Tuning an antibody against ejaculatory bulb-specific protein 3-like

The target is ejaculatory bulb-specific protein 3-like from Aricia agestis: MTSAYDDIDDNFDHNSQLNDIKQLRQLLDCFLDKGYCTEVESHIKAHLPDQIITNCQNCDTVQKHFARIFFNNVKKNFPEEYEEYKKKYDLDGKHLESLEKAISTF

The starting antibody Fv, with heavy and light chains each numbered sequentially: VH: QVQLQESGPGLVKPSQTLSLTCTVSAYSITSFGQWNWIRQHPGKGLEWIGYIASSGFTKYNPSLKSRVTISRDTSKNQFSLKLSSVTAADTAVYYCARSLGLLVLDSWGQGTTLTVSS VL: DIQMTQSPSSLSASVGDRVTITCRASQNIYIFLAWYQQKPGKVPKPLIYSADTLLSGVPSRFSGSGSGTDFTLTISSLQPEDVATYFCHQELRSPYTFGAGTKLELK

Every structure and outcome here is computed, not measured, with effects judged by comparing predicted interfaces.

Step 1. Problem: What do heavy L102→K and light S50→P do to the starting design? Solution: Predicted binding is much weaker, with no reliable pose, so the start remains the running best. Heavy L102 in CDR-H3 rests against target R25, and light S50 in CDR-L2 grazes target K22. Lysine may be repelled by the arginine and proline may strain its loop, but either mutation could be responsible.

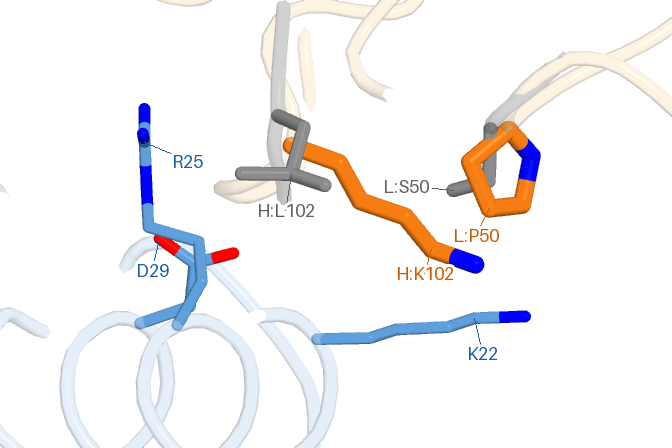
Heavy L102→K and light S50→P, overlaid on the earlier pose near target K22, R25 and D29, with old side chains gray, new ones orange and target residues blue. Throughout, dashed lines are the polar contacts of just the one model drawn; the discussion ignores those that don't recur across predictions.

Step 2. Problem: How do light Y30→H and light L92→V fare? Solution: The pair underperforms badly in silico, and the model cannot place it with confidence. Light Y30 in CDR-L1 lies against target I21, and light L92 in CDR-L3 against target F78. Both replacements are smaller and may cover these hydrophobic residues less well.

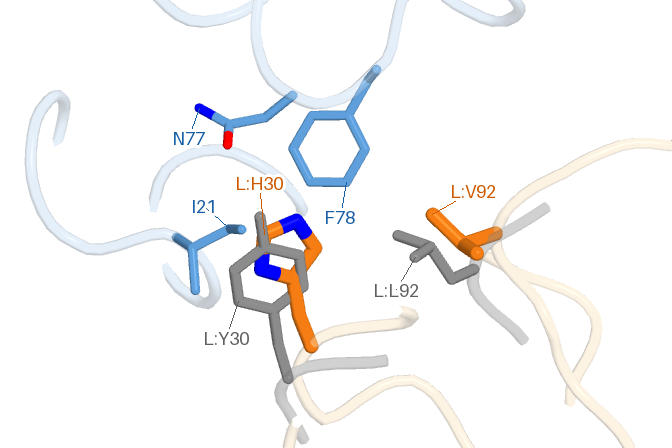
Light Y30→H and L92→V beside target I21, N77 and F78.

Step 3. Problem: What follows from heavy L102→T and light S50→T? Solution: The pair is predicted to improve binding and becomes the running best. Heavy T102 gives up leucine's packing on target R25 and only brushes R25 and D29. Light T50 now packs against target K22 and hydrogen-bonds to it. Threonine offers both a methyl and a hydroxyl, which plausibly suits lysine's greasy stem and charged tip, though the two mutations share the credit.

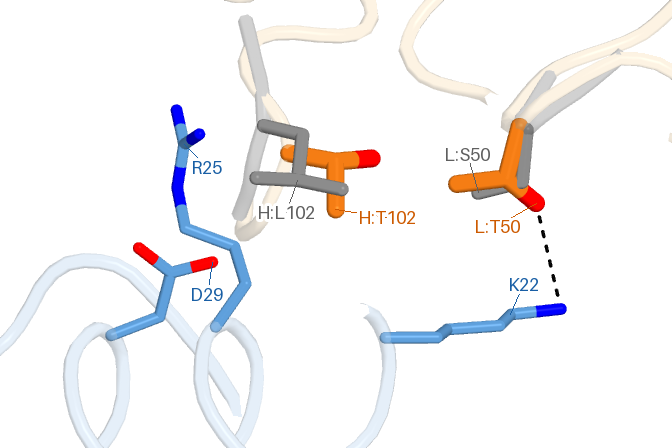
Heavy L102→T and light S50→T with target K22, R25 and D29.

Step 4. Problem: What is the effect of heavy F32→V with heavy K59→I? Solution: The mutations are predicted to be tolerated, with no clear gain, and are not kept. In CDR-H1, heavy V32 extends phenylalanine's contact with target D33 along the loop to K34, G35 and Y36. In CDR-H2, heavy I59 trades salt bridges with target E80 and E81 for packing on E80. Light Y96 gains a hydrogen bond to target E81, while light Y30, T50 and S94 lose hydrogen bonds. Gains and losses may cancel.

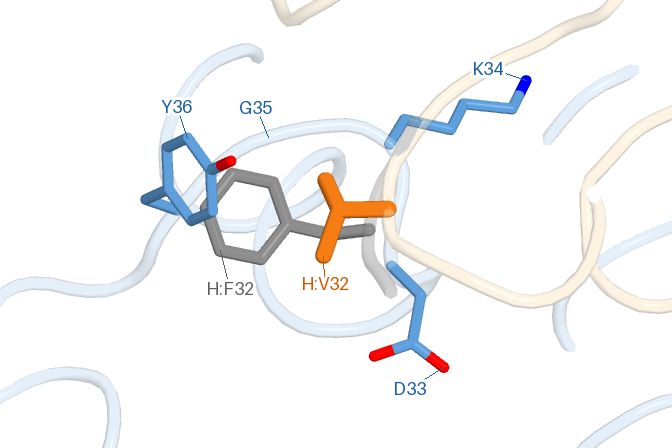
Heavy F32→V against target D33, K34, G35 and Y36.

Step 5. Problem: Where do heavy G33→L and light S94→A lead? Solution: They are predicted to be very damaging, leaving no trustworthy pose. Heavy G33 makes a backbone-to-backbone hydrogen bond with target D33, a close approach that leucine might obstruct. Light S94 in CDR-L3 hydrogen-bonds to target E80 through both backbone and side chain, and alanine lacks the hydroxyl.

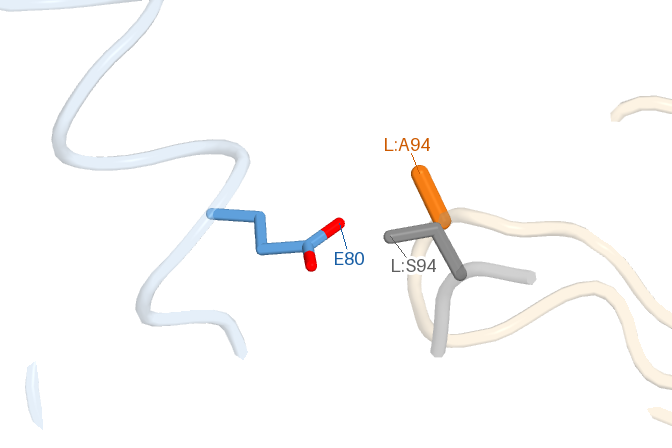
Light S94→A next to target E80.

Step 6. Problem: How does the design respond to light F32→W and light T53→W? Solution: It underperforms the running best by a wide margin in silico, and its pose becomes uncertain. Light F32 in CDR-L1 nestles among target I21, R25 and F78, where tryptophan may not fit. Light T53 in CDR-L2 hydrogen-bonds to target K22, a bond that a bulky ring is unlikely to reproduce.

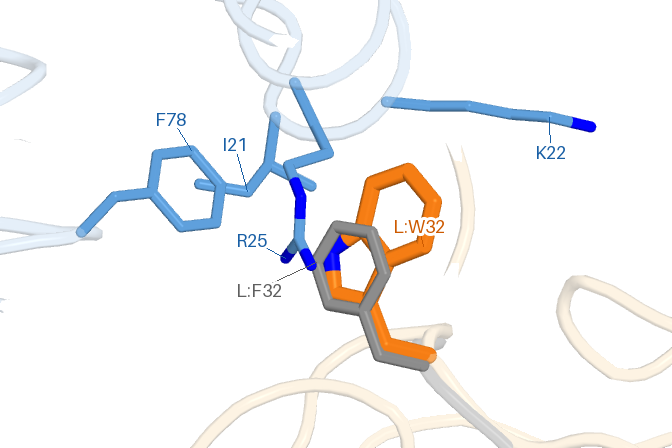
Light F32→W, overlaid on the earlier pose, with target I21, K22, R25 and F78.

Step 7. Problem: What comes of heavy A53→I and light L92→Y? Solution: Predicted binding is stronger, and both mutations join the running best. Light Y92 keeps leucine's packing on target F78 and adds a hydrogen bond to the backbone of target N77. Heavy position 53 in CDR-H2 stays peripheral, now skimming target L32 and K34 instead of E84, while heavy K59 gains a salt bridge to target E84. Tyrosine's ring and hydroxyl offer an appealing explanation, although its effect is not isolated.

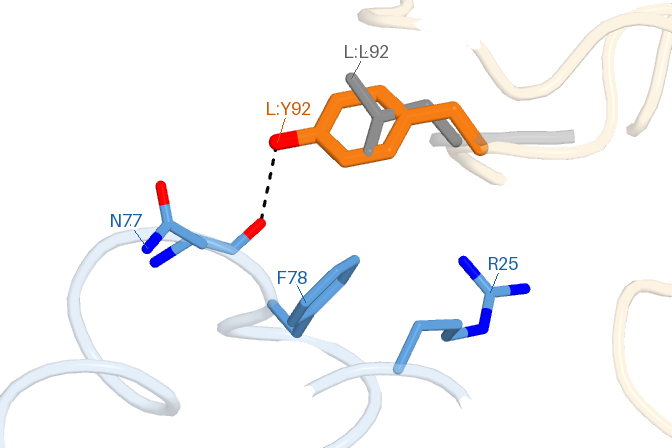
Light L92→Y with target R25, N77 and F78.

Step 8. Problem: What happens with light F32→Y and light Y92→H? Solution: The combination is predicted to impair binding severely, and no dependable pose emerges. Both positions pack against target F78. A hydroxyl on light residue 32 may be awkward to bury near target I21, and the shorter histidine may not reach the backbone of target N77.

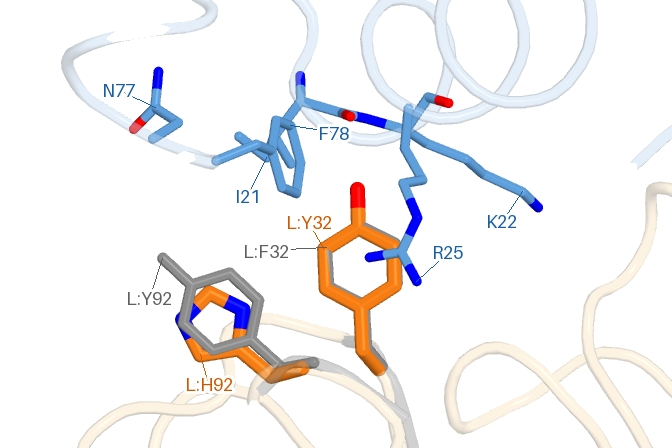
Light F32→Y and Y92→H, overlaid on the earlier pose, among target I21, K22, R25, N77 and F78.

Step 9. Problem: And light Y92→H paired with light S94→R? Solution: Predicted binding falls far below that of the running best. Light H92 still touches target F78 but loses the bond to N77. Light R94 replaces serine's hydrogen bonds with salt bridges to target E80 and E84, yet brings its positive charge close to target K34. Heavy F57 also loses its packing on target E84 and K87, and heavy F32 on target D33. The new salt bridges apparently cannot offset this disruption.

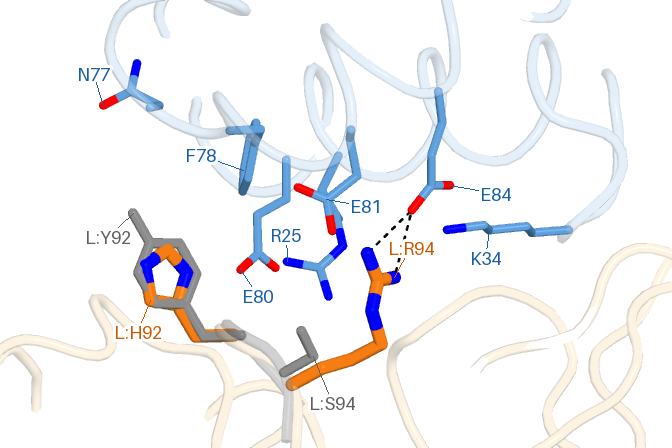
Light Y92→H and S94→R with target K34, N77, F78, E80 and E84.

Step 10. Problem: How do heavy S54→R and light S94→L compare with the running best? Solution: They are predicted to weaken binding greatly. Heavy R54 in CDR-H2 forms a salt bridge with target D33, which serine scarcely reached. Light L94 leans on target E80 without hydrogen-bonding to it, and heavy K59 loses its salt bridge to target E84. Setting a hydrophobic side chain against a carboxylate may cost more than the arginine earns.

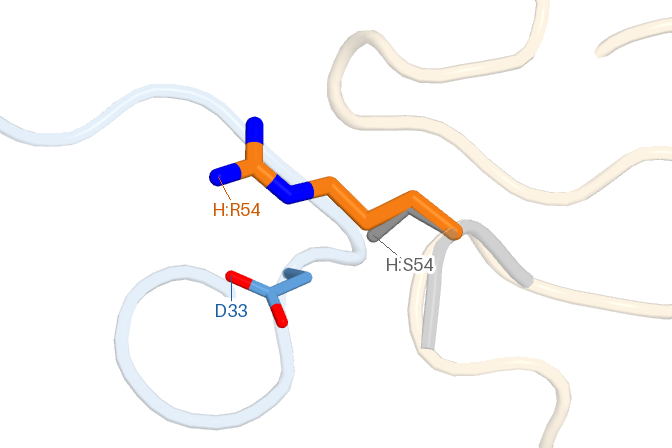
Heavy S54→R beside target D33.

Step 11. Problem: What do heavy S55→K and light T50→S bring? Solution: The variant underperforms in silico and is dropped. Heavy K55 in CDR-H2 packs against target D33, which serine only grazed, but forms no salt bridge. Light S50 gives up threonine's packing and hydrogen bond with target K22, and heavy F57 slips off target E84. This fits a useful role for light T50 without proving it.

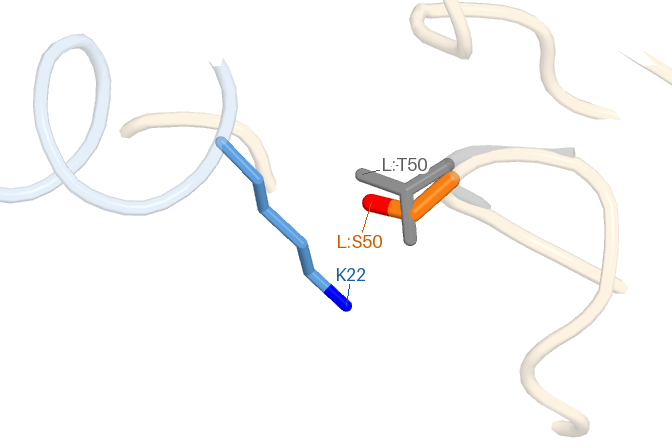
Light T50→S next to target K22.

Step 12. Problem: What is the result of heavy F57→I and light F32→G? Solution: Predicted binding is far weaker, with no credible pose. Heavy F57 in CDR-H2 lies across target E84 and K87, and isoleucine lacks its flat face. Glycine removes the light-chain ring between target I21, R25 and F78 altogether, probably leaving a cavity.

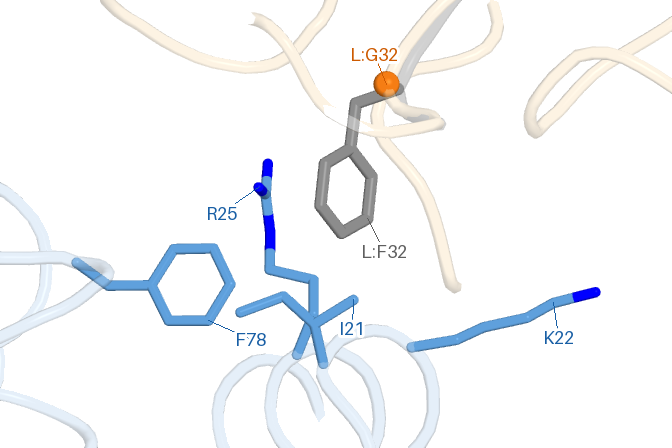
Light F32→G, overlaid on the earlier pose, with target I21, K22, R25 and F78.

Step 13. Problem: How does heavy F32→V perform alongside light E91→L? Solution: This pair is predicted to be advantageous and becomes the running best. Heavy V32 packs on target K34 and G35, where phenylalanine touched D33 and G35. Light L91 in CDR-L3 retains its backbone hydrogen bond to target R25 while shedding a negative charge. Heavy T102 gains hydrogen bonds to target R25 and D29, and light F32 reaches target K22, although heavy G33 loses its backbone bond to target D33. The interface seems to resettle, and neither mutation can claim the gain alone.

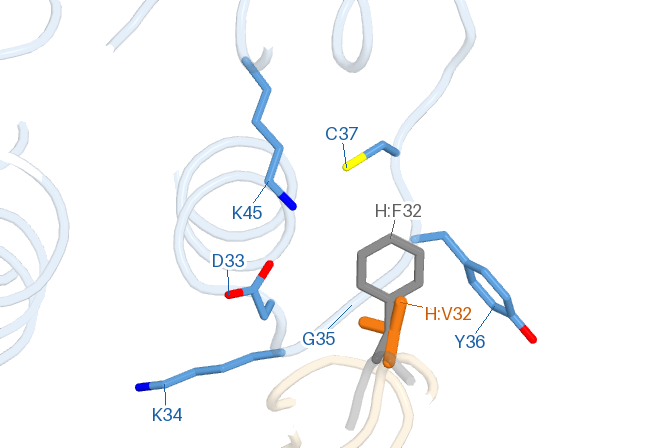
Heavy F32→V with target D33, K34, G35 and Y36.

Step 14. Problem: What changes with heavy V32→I and light Y30→E? Solution: Predicted binding is about the same, so the running best stands. Heavy I32 keeps contact with target G35 and swaps K34 for D33. Light E30 still packs on target I21 but lacks tyrosine's hydrogen bond to N77, and light F32 leaves target K22. The contacts do not explain why these losses cost so little.

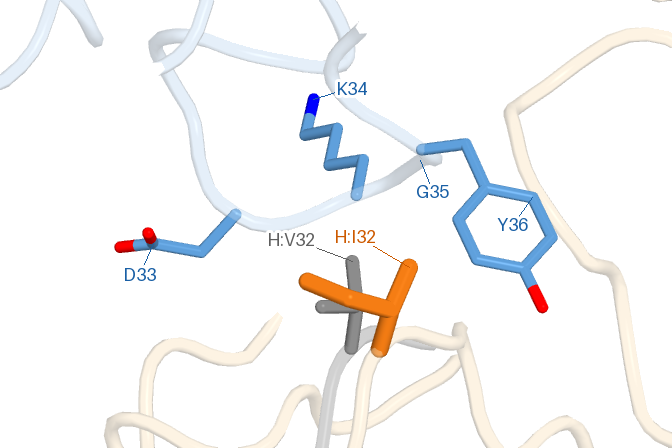
Heavy V32→I against target D33, K34, G35 and Y36.

Step 15. Problem: What do heavy T102→V and light S94→G do? Solution: They are predicted to impair binding and are not kept. Heavy V102 matches threonine's shape without its hydroxyl: it holds the backbone bond to target R25 and touches K34, but loses the hydrogen bonds to D29. Light G94 no longer hydrogen-bonds to target E80, and heavy K59 loses its salt bridge to target E84. Either missing hydroxyl could matter.

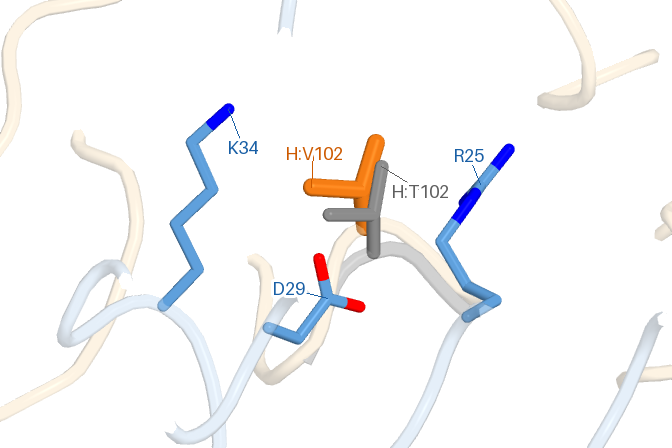
Heavy T102→V with target R25, D29 and K34.

The overall best is the design from step 13, carrying heavy F32→V, A53→I and L102→T with light S50→T, E91→L and L92→Y. It far outperforms the start in silico, and its interface is confidently predicted.

Its sequence is: VH: QVQLQESGPGLVKPSQTLSLTCTVSAYSITSVGQWNWIRQHPGKGLEWIGYIISSGFTKYNPSLKSRVTISRDTSKNQFSLKLSSVTAADTAVYYCARSLGTLVLDSWGQGTTLTVSS VL: DIQMTQSPSSLSASVGDRVTITCRASQNIYIFLAWYQQKPGKVPKPLIYTADTLLSGVPSRFSGSGSGTDFTLTISSLQPEDVATYFCHQLYRSPYTFGAGTKLELK

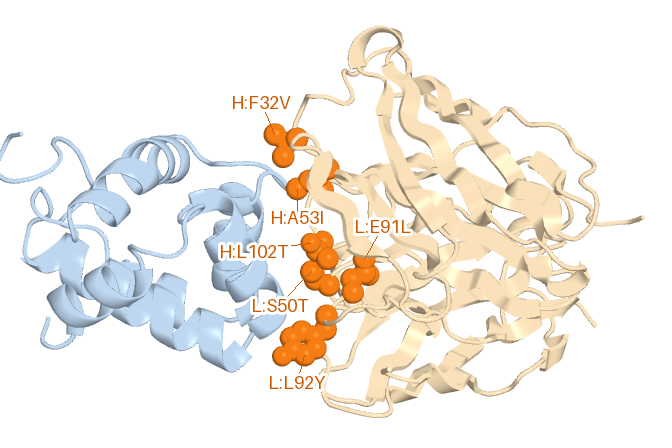
The final complex, with the target pale blue, the binder pale orange and side chains that differ from the start as orange spheres.

What does this target want? Since mutations came in pairs, each preference is an inference. At target I21, R25 and F78, the predictions favor phenylalanine at light 32, with tyrosine at light 92 covering F78 and bonding to the backbone of N77. They favor small hydroxyl-bearing side chains at the charged residues: threonine at light 50 for target K22, threonine at heavy 102 for R25 and D29, and serine at light 94 for E80.

Around target K34 and G35, a branched aliphatic residue at heavy 32 fits, while heavy Y51 and G101 hydrogen-bond to K34. Heavy F57 and K59 meet the acidic patch of target E80, E81 and E84, though losing that lysine is tolerated in one pairing.

The predictions argue against replacing light F32 or S94 and against shrinking light 92, since every variant that does so underperforms. They also give no support for adding lysine or arginine, even where a new salt bridge forms.